Substitutions in an antibody Fv against MntR

The binder covers a mostly helical, charge-rich surface of MntR, a bacterial transcriptional regulator. It is an antibody Fv with a heavy chain (HC) and a light chain (LC). All structures and binding effects here are computed, and none has been tested by experiment.

Target: MPDSLSASKQDYLETILDFSQETGVARSVDIARTLGVSRASVNKSLGALRDSGLVEHEHYGNIRLTTVGLKMARAVRARHNALKMFLTEILGVDEETAEHDACRMEHAISRTTAQKLEEYLASLKK

Starting design: VH: EVQLVESGGGLVQPGRSLRLSCTTSGFTFSYSHMSWFRQAPGKGLEWVGFILTKKMGGTAEYAAFVKGRFTISRDDSRSIAYLQMTSLKPEDTAVYYCSRHHLYSPQSDYWGQGTLVTVSS VL: DILMTQTPLSLSVTPGQPASISCKSSQSLLNTLGITALYWYLQKPGQSPQLLIYEASNRASGVPERFSGSGSGTDFTLKIRRVEAEDVGVYYCMQTVQAQRTFGQGTKVEIK

Predicted complex (target, then binder):
């Protein structure tokens, strides 16, 4: 199970999710540009994600999230967003610091802790 | 509370430039993609473009009619989105709105009040 | 670009009566994530647009239950079960299946 999915693999899933959602298509060239990595690195990581059942390749270099991949990508996004919201809105941390810290914290906290944080923040918005 | 406030509109002559600002508060700006829309007097809504988060490369997409003349940018440290308009034409006369994209869906869920740009001799 | 066609363009309704607005797209609005990327907005007189319905059928936060959205593929409907005075304005459908967002022409709803 990709519960221990590496930080870079999490970034790949979130990137694929955003492009699919906002532009309708996720391409390996866009992923490489966005993440600042080589095309070879993208192909290797996509291969690993495909082997884990999280993505599939389509025509013309397009990348699609599987049902499991979509659930995982959304969980990664929610964890990052929850930490960022907590840092900025509850603790008053400036945006740049909060982004940096949230990126580091999301790799360090357990899924259980992240879930509780998400629940707490949702309760504030009734 | 989520707030978006557009500013910088006004009367300008054709061929001139104008920069609009979208000042935001009440949400984590750096996590939101941002859109600009416009509405000519008495007409319907029209999408101008959007800019992705810095994490996603900070790249922008534009409607065909404004591509090449307008540039969308963002300053995450100040929580401001910008629309730089150049080579303005009379048909660019409109109220310009900024909006944020929802965190979990690509729709624009909160909009500013708009700023009027009038392009006339 | 995806063409979005709304009917009717104008609608006069007696308070308490239902209203129904159609939105048809030139191609399917089902995106690669399996989600129908169709949204409804209301622009009340003198105000900026506000989101009513996201993903064809989900009411946005704070939107009264009298509003409902339905449809799939290329054919969508917004219904107001009992129109109230505060519901006057122009209703727009919008798609996000592609980067190029497009709106319908708008449906102006007025009270008789």
């Amino acid at each position: 199970m990709p519960d221990s999915l590496s930080a870079s693999k999490q970034d790949y899933l979130e990137t694929i999710l955003d492009f699919s959602q906002e532009t309708g298509v996720a391409r390996s060239v866009d992923i490489a540009r966005t993440l600042g990595v080589s095309r070879a690195s993208v192909n290797k990581s996509l291969g690993a994600l495909r082997d884990s059942g999280l993505v599939e390749h389509e025509h013309y270099g397009n990348i699609r999230l599987t049902t499991v991949g979509l659930k995982m990508a959304r969980a990664v996004r929610a964890r990052h967003n929850a930490l960022k919201m907590f840092l900025t809105e509850i603790l008053g941390v400036d945006e740049e610091t909060a982004e940096h810290d949230a990126c580091r914290m999301e790799h360090a906290i357990s899924r259980t802790t992240a879930q509780k944080l998400e629940e707490y923040l949702a309760s504030l918005k009734k | 509370e989520v707030q978006l406030v557009e500013s910088g509109g006004g009367l300008v002559q054709p061929g001139r430039s104008l920069r609009l600002s979208c000042t935001t508060s009440g949400f984590t700006f750096s996590y939101s993609h941002m859109s600009w829309f416009r509405q000519a007097p008495g007409k319907g809504l029209e999408w101008v473009g959007f800019i992705l988060t810095k994490k996603m490369g900070g790249t922008a997409e534009y409607a065909a009619f404004v591509k090449g003349r307008f540039t969308i940018s963002r300053d995450d440290s100040r929580s401001i989105a910008y629309l730089q308009m150049t080579s303005l034409k009379p048909e660019d006369t409109a109220v310009y709105y900024c909006s944020r994209h929802h965190l979990y869906s690509p729709q624009s869920d909160y909009w500013g009040q708009g700023t009027l740009v009038t392009v006339s001799s | 670009d995806i063409l979005m066609t709304q009917t009717p363009l104008s609608l006069s309704v007696t308070p308490g009566q239902p209203a129904s607005i159609s939105c048809k797209s030139s191609q399917s609005l089902l995106n690669t994530l399996g989600i129908t990327a169709l949204y409804w907005y209301l622009q009340k007189p003198g105000q900026s647009p506000q989101l009513l319905i996201y993903e064809a059928s989900n009411r946005a936060s704070g939107v009264p239950e009298r509003f409902s959205g339905s449809g799939s593929g290329t054919d969508f409907t917004l219904k107001i079960r009992r129109v109230e005075a505060e519901d006057v304005g122009v209703y727009y459908c919008m798609q996000t299946v592609q980067a190029q967002r497009t709106f319908g022409q708008g449906t102006k709803v007025e009270i008789k």

Numbering is sequential along each chain, and residues without an HC or LC prefix belong to MntR. At the start, Glu22 forms a hydrogen bond with HC His101 and a salt bridge with LC Arg101, while Thr23 pairs its backbone with that of LC Ala99. HC Leu52 and HC Met56 cover Phe19. Each variant is compared with the incumbent, the best design so far.

1. Problem: Label the variant with serine in place of HC Thr28 and leucine in place of LC Val97 as a predicted gain, loss or neutral for binding. Solution: Neutral, so the starting design stays. HC Ser28 grazes Glu95 and Glu99 instead of Lys84 and Glu95, and LC Leu97 only skims Gly24, as valine does. Both changes are conservative and peripheral, which may explain the tie.

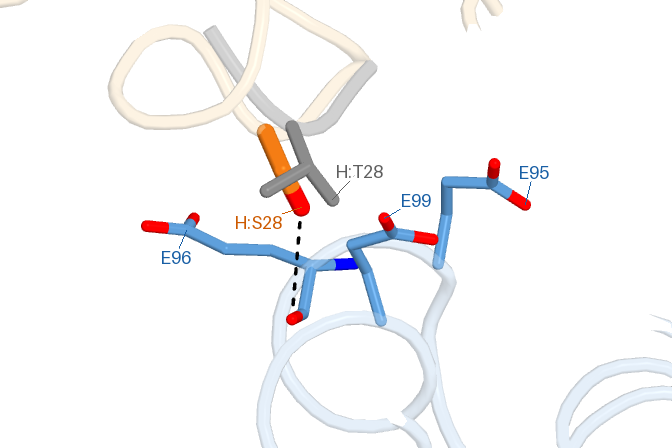
Serine (orange) in place of HC Thr28 (gray) near the target's Glu95, Glu96 and Glu99 (blue), with the old binder overlaid on the new pose. The close-ups each come from a single predicted structure, whose polar contacts are dashed; the description keeps to bonds found in a majority of the models.

2. Problem: Could you tell me whether tyrosine in place of HC Phe50, with arginine in place of LC Ile35, improves affinity? Solution: No, predicted affinity drops. Either ring at HC 50 merely brushes Glu22 and Thr23. LC Arg35, however, brings a positive charge close to Arg74, which isoleucine hardly reaches, so repulsion is plausible. HC Pro106 also loses contact with Gln21.

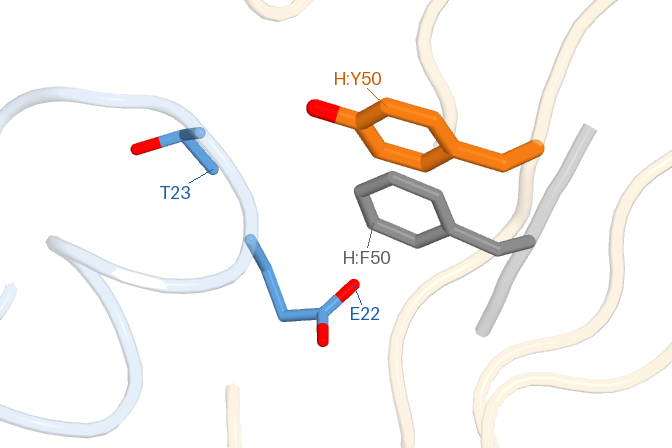
Tyrosine in place of HC Phe50, with Glu22 and Thr23.

3. Problem: Does threonine in place of HC Tyr31, with tyrosine in place of LC Thr32, reduce affinity? Solution: No, it raises predicted affinity, and this variant becomes the incumbent. Where threonine scarcely meets the target, LC Tyr32 lies against Ser20, Arg64 and Leu65, hydrogen bonding to Ser20 and the Leu65 backbone. HC Thr31 keeps the Lys84 contact but gives up Glu99. The reach of the hydroxyl-bearing ring probably helps, though neither substitution is tested alone.

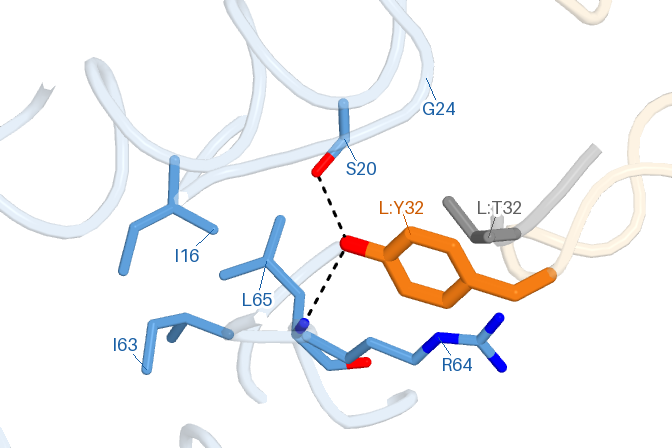
Tyrosine in place of LC Thr32, with Ser20, Arg64 and Leu65.

4. Problem: Characterise the effect of isoleucine in place of HC Phe50 and phenylalanine in place of HC Leu103. Solution: Unfavourable: modelled binding suffers badly. The incumbent's HC Phe50 rests on Thr23, a contact isoleucine lacks. HC Phe103 engages more than leucine, meeting Asn81 and making a backbone hydrogen bond to Arg77, but HC Tyr104 comes off Arg77. The lost aromatic contacts may outweigh the additions, which include a salt bridge from HC Lys55 to Glu106.

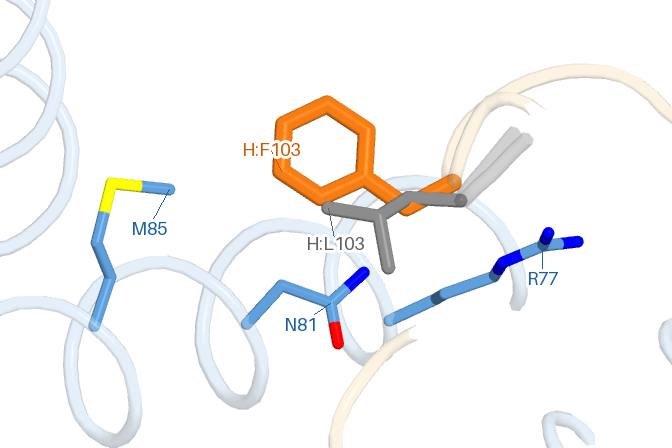
Phenylalanine in place of HC Leu103, with Arg77, Asn81 and Met85.

5. Problem: With asparagine in place of HC Phe50 and tyrosine in place of HC Met56, is the variant a stronger binder than the incumbent, or a weaker one? Solution: A weaker one, by prediction. HC Asn50 lets go of Thr23, and HC Tyr56 trades Phe19 for Thr34, perhaps because a rigid ring cannot follow the surface as methionine does. LC Tyr32 also loses its hydrogen bonds.

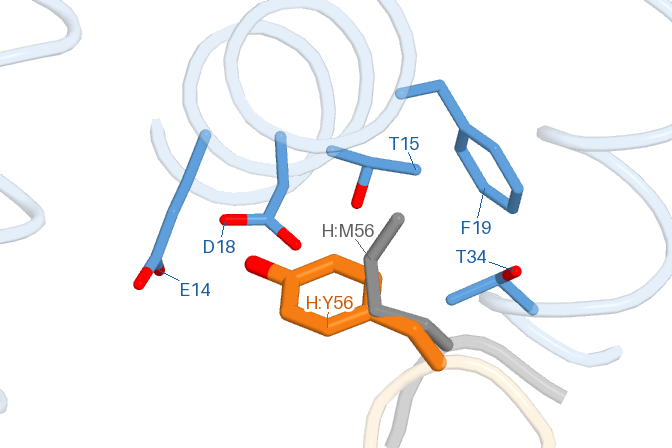
Tyrosine in place of HC Met56, with Thr15, Asp18, Phe19 and Thr34.

6. Problem: Is glutamate in place of HC Ser30, with threonine in place of HC Tyr104, a gain, a loss or neutral? Solution: Neutral for computed binding, and the incumbent stands. HC Glu30 forfeits serine's hydrogen bonds to Lys84 and Glu95. HC Thr104 loses the ring's contact with Arg77 and Ala78 and a backbone bond to Gln21. New contacts from LC Leu33 to Gln21 and Arg74 may compensate.

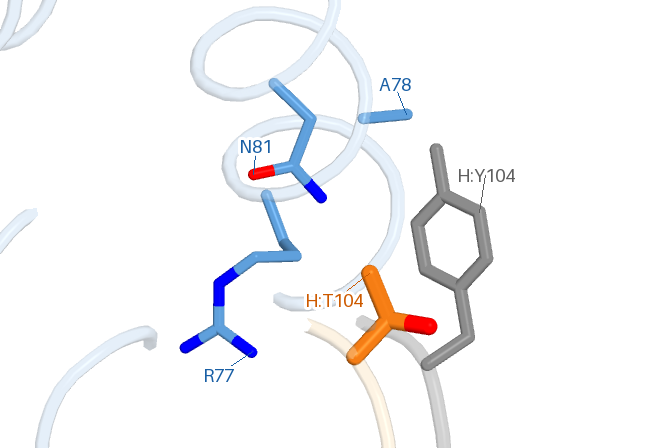
Threonine in place of HC Tyr104, with Arg77, Ala78 and Asn81.

7. Problem: Would you say that tyrosine in place of HC Met56, with aspartate in place of HC Pro106, improves affinity? Solution: No, predicted affinity drops sharply. Proline sits against Gln21 and Glu22, whereas HC Asp106 sets a negative charge beside Glu22 and probably repels it. HC Tyr56 hydrogen bonds to Glu14 but again leaves Phe19. The binder shifts on the target, and HC Tyr104 loses its backbone bond to Gln21.

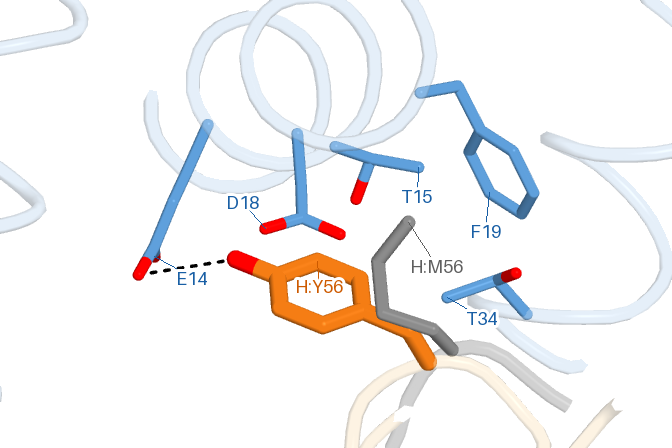
Tyrosine in place of HC Met56, with Glu14, Thr15, Asp18 and Phe19.

8. Problem: Does alanine in place of HC Leu52, with tyrosine in place of LC Leu33, reduce affinity? Solution: Yes, it greatly reduces expected affinity. In the incumbent, HC Leu52 covers Phe19 and Glu22, and LC Leu33 meets Leu70. The variant cannot be placed reliably, so its contacts are unknown. Alanine may leave a gap, or tyrosine may be too bulky.

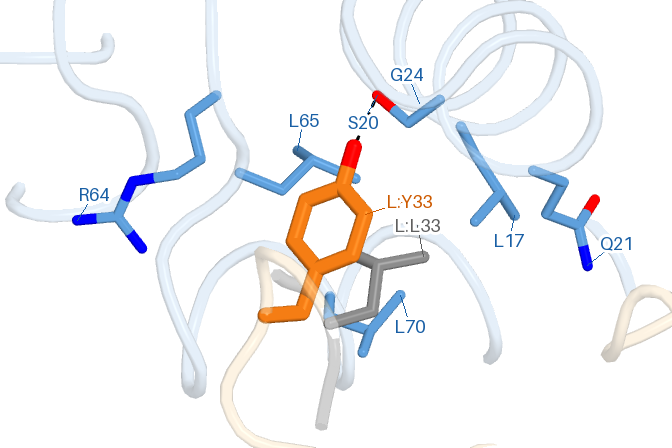
Tyrosine in place of LC Leu33, with Leu17, Ser20, Gln21 and Leu70.

9. Problem: Characterise the effect of tryptophan in place of HC Met56 and phenylalanine in place of LC Leu33. Solution: Unfavourable: predicted binding suffers severely. Methionine lies along Thr15, Asp18 and Phe19, and leucine against Leu70. Larger, stiffer rings might crowd either site, but without a trustworthy model of this complex that remains conjecture.

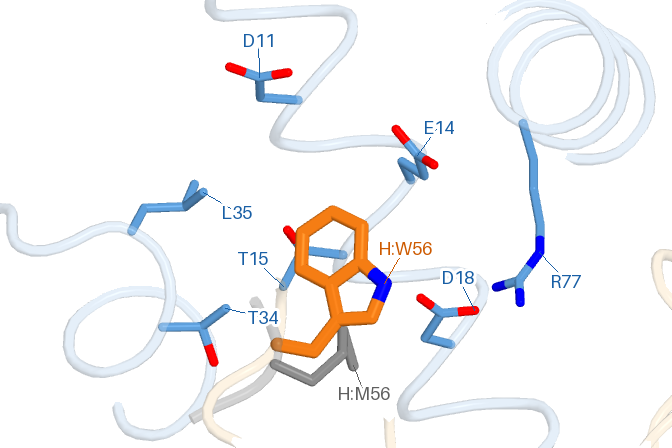
Tryptophan in place of HC Met56, with Glu14, Thr15, Asp18 and Thr34.

10. Problem: Which better describes the variant with phenylalanine in place of HC Tyr104 and tryptophan in place of LC Tyr32, stronger or weaker? Solution: Neither; it is predicted to bind about equally, and the incumbent stays. LC Trp32 exchanges the Ser20 and Leu65 hydrogen bonds for one to the Gly24 backbone, and leans on Val25, Glu58 and Arg64. HC Phe104 loses the Gln21 bond but keeps Arg77 and Ala78 and adds Arg74. These aromatic exchanges seem to balance.

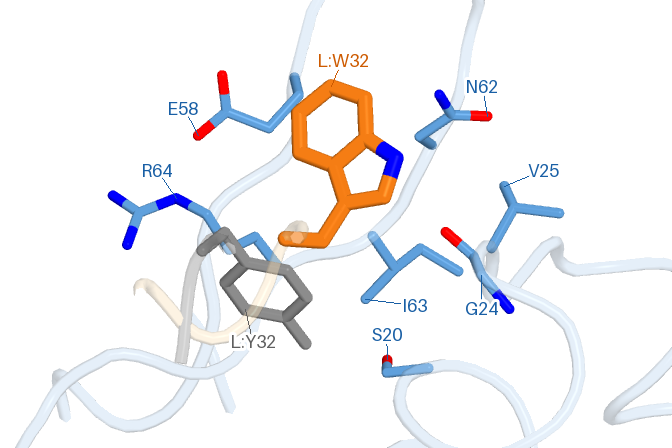
Tryptophan in place of LC Tyr32, with Gly24, Val25, Glu58 and Arg64.

11. Problem: Label histidine in place of HC Thr31, with glutamine in place of HC Pro106, as gain, loss or neutral. Solution: A loss in modelled binding. HC His31 swaps contact with Lys84 for a hydrogen bond to Glu99. HC Gln106 keeps no lasting hold on Gln21 or Glu22, and the backbone bond from HC Tyr104 to Gln21 disappears. Proline's rigidity may help shape this loop.

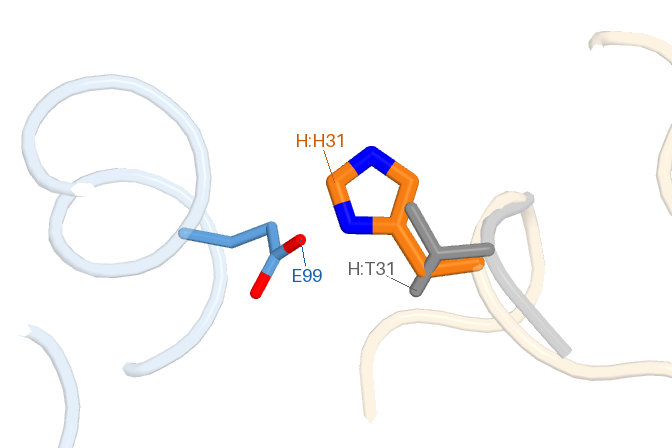
Histidine in place of HC Thr31 near Glu99, with the old binder overlaid on the new pose.

12. Problem: Can you tell me whether alanine in place of HC Thr28, with asparagine in place of HC His33, improves affinity? Solution: Yes, predicted affinity improves, and both substitutions join the incumbent. HC Ala28 settles against Glu95, which threonine only grazes. HC Asn33 keeps histidine's contact with Glu22 and adds a hydrogen bond, as suits an amide beside a carboxylate. LC Leu33 also regains Gln21. Either substitution, or both, could be responsible.

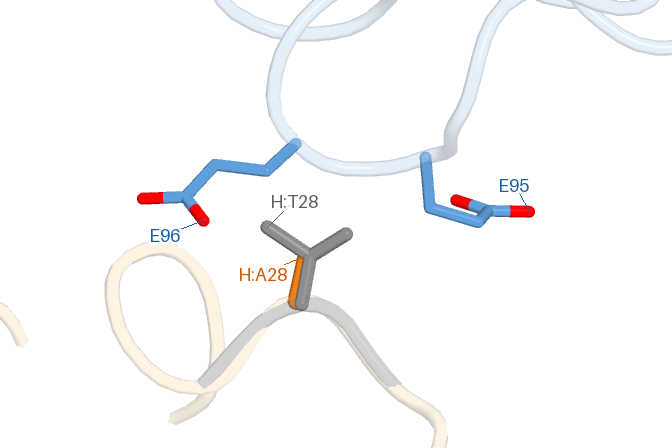
Alanine in place of HC Thr28 near Glu95 and Glu96, with the old binder overlaid on the new pose.

13. Problem: Does glutamate in place of HC Ser105, with leucine in place of LC Val97, reduce affinity? Solution: No, it raises computed affinity, making this the incumbent. Before and after, HC 105 just brushes Glu22, and LC 97 skims Thr23 and Gly24. HC Tyr104 even loses a hydrogen bond to Asn81, and HC Pro106 its contact with Glu22. The contacts do not explain this gain.

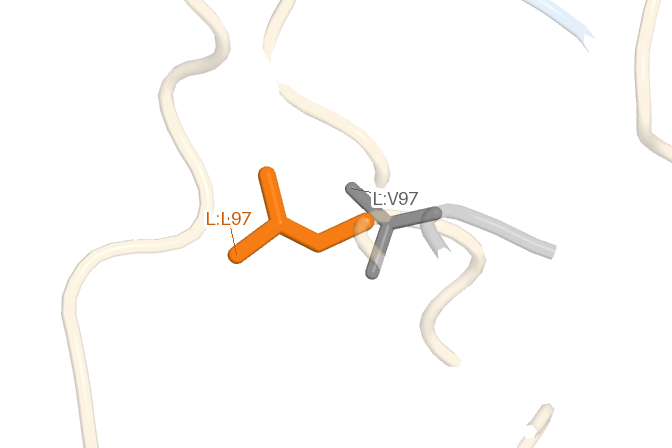
Leucine in place of LC Val97, with no target residue near enough to draw.

14. Problem: Characterise the effect of lysine in place of both HC Ser30 and HC Tyr104. Solution: Unfavourable: expected binding suffers heavily. HC 30 stays at the fringe, near Glu96. Tyrosine rests on Arg77 and Asn81, whereas HC Lys104 lies against Arg77 and His80 and forms a salt bridge with Glu14. Repulsion from Arg77 may outweigh that bridge.

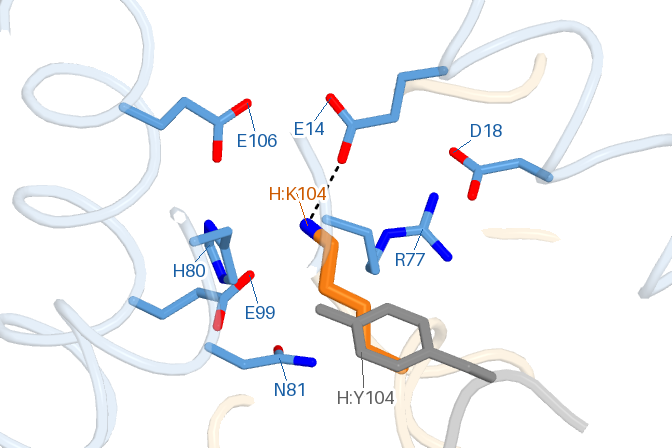
Lysine in place of HC Tyr104, with Glu14, Arg77, His80 and Asn81.

15. Problem: Does proline in place of HC Ala28, with valine in place of HC Thr59, make a stronger binder or a weaker one? Solution: Neither; modelled binding is about equivalent, and the incumbent stands. Proline meets Glu95 as alanine does. HC Val59 trades Arg33 for Phe19, a natural partner for a nonpolar side chain, with no evident net benefit.

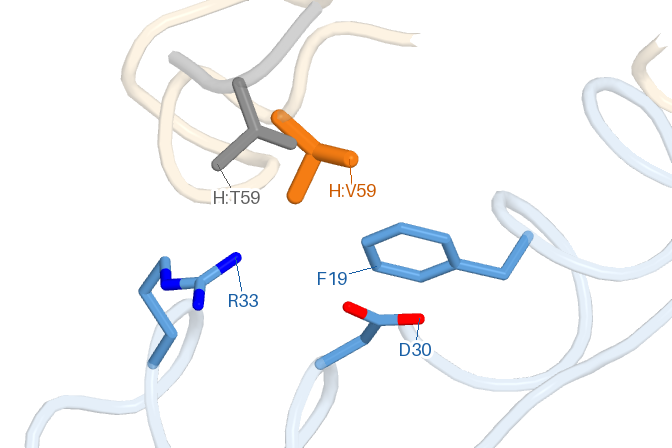
Valine in place of HC Thr59, with Phe19, Asp30 and Arg33.

16. Problem: Is tyrosine in place of HC Thr31, with isoleucine in place of LC Tyr32, a gain, a loss or neutral? Solution: A predicted loss. HC Tyr31 reaches further than threonine, lying on Glu99 and hydrogen bonding to His100, but HC Lys55 loses its salt bridge with Glu99. LC Ile32, lacking ring and hydroxyl, keeps only Arg64 and gives up Ser20 and Leu65. Either loss could contribute.

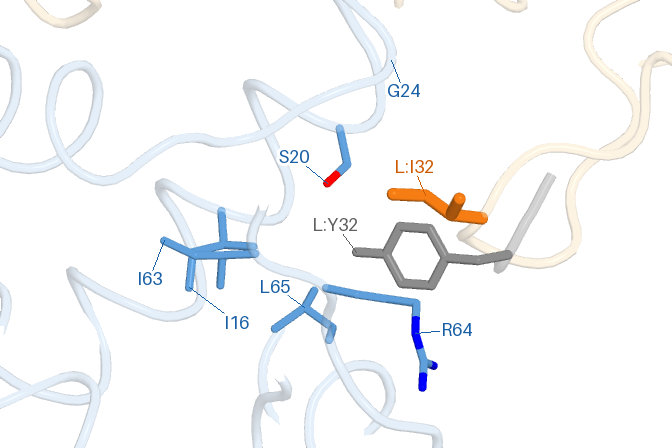
Isoleucine in place of LC Tyr32, with Ser20, Arg64 and Leu65.

17. Problem: Please tell me whether proline in place of HC Leu103, with threonine in place of LC Gln98, improves affinity. Solution: No, predicted affinity is about steady, and neither is kept. HC 103 has no persistent target contact in either form, and LC 98 only brushes Thr23, so there is probably little to gain or lose.

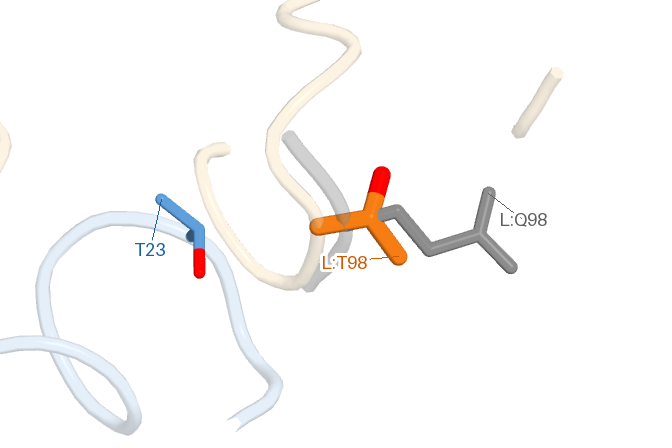
Threonine in place of LC Gln98, with Thr23.

The best design overall is variant 13, predicted to bind far better than the start. It carries HC Ala28, HC Thr31, HC Asn33, HC Glu105, LC Tyr32 and LC Leu97.

Final design: VH: EVQLVESGGGLVQPGRSLRLSCTTSGFAFSTSNMSWFRQAPGKGLEWVGFILTKKMGGTAEYAAFVKGRFTISRDDSRSIAYLQMTSLKPEDTAVYYCSRHHLYEPQSDYWGQGTLVTVSS VL: DILMTQTPLSLSVTPGQPASISCKSSQSLLNYLGITALYWYLQKPGQSPQLLIYEASNRASGVPERFSGSGSGTDFTLKIRRVEAEDVGVYYCMQTLQAQRTFGQGTKVEIK

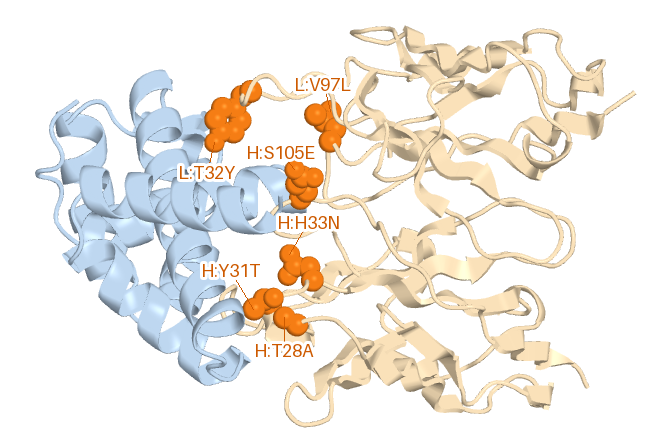
The final complex, with MntR pale blue, the binder pale orange and the side chains that differ from the start as orange spheres.

What, then, does MntR want from a binder? The predictions favour hydrogen-bond donors and a positive charge around Glu22, supplied by HC Asn33, HC His101 and LC Arg101. Next door, Thr23 takes a backbone bond from LC Ala99 and the ring of HC Phe50. At LC 32 they favour an aromatic that can hydrogen bond, with tyrosine reaching Ser20, Arg64 and Leu65 and tryptophan apparently tolerated. Flexible nonpolar side chains suit the hydrophobic patches: HC Leu52 and HC Met56 over Phe19, and LC Leu33 against Leu17 and Leu70. At the edge, a compact residue at HC 28 meets Glu95, HC Lys55 pairs with Glu99, and HC 104 accepts several uncharged side chains.

The predictions disfavour like charges close to Glu22, Arg74 or Arg77, aromatic rings at HC 56 or LC 33, and the replacements tried for HC Phe50 and HC Pro106. Because every substitution comes paired with another, each of these preferences is an inference.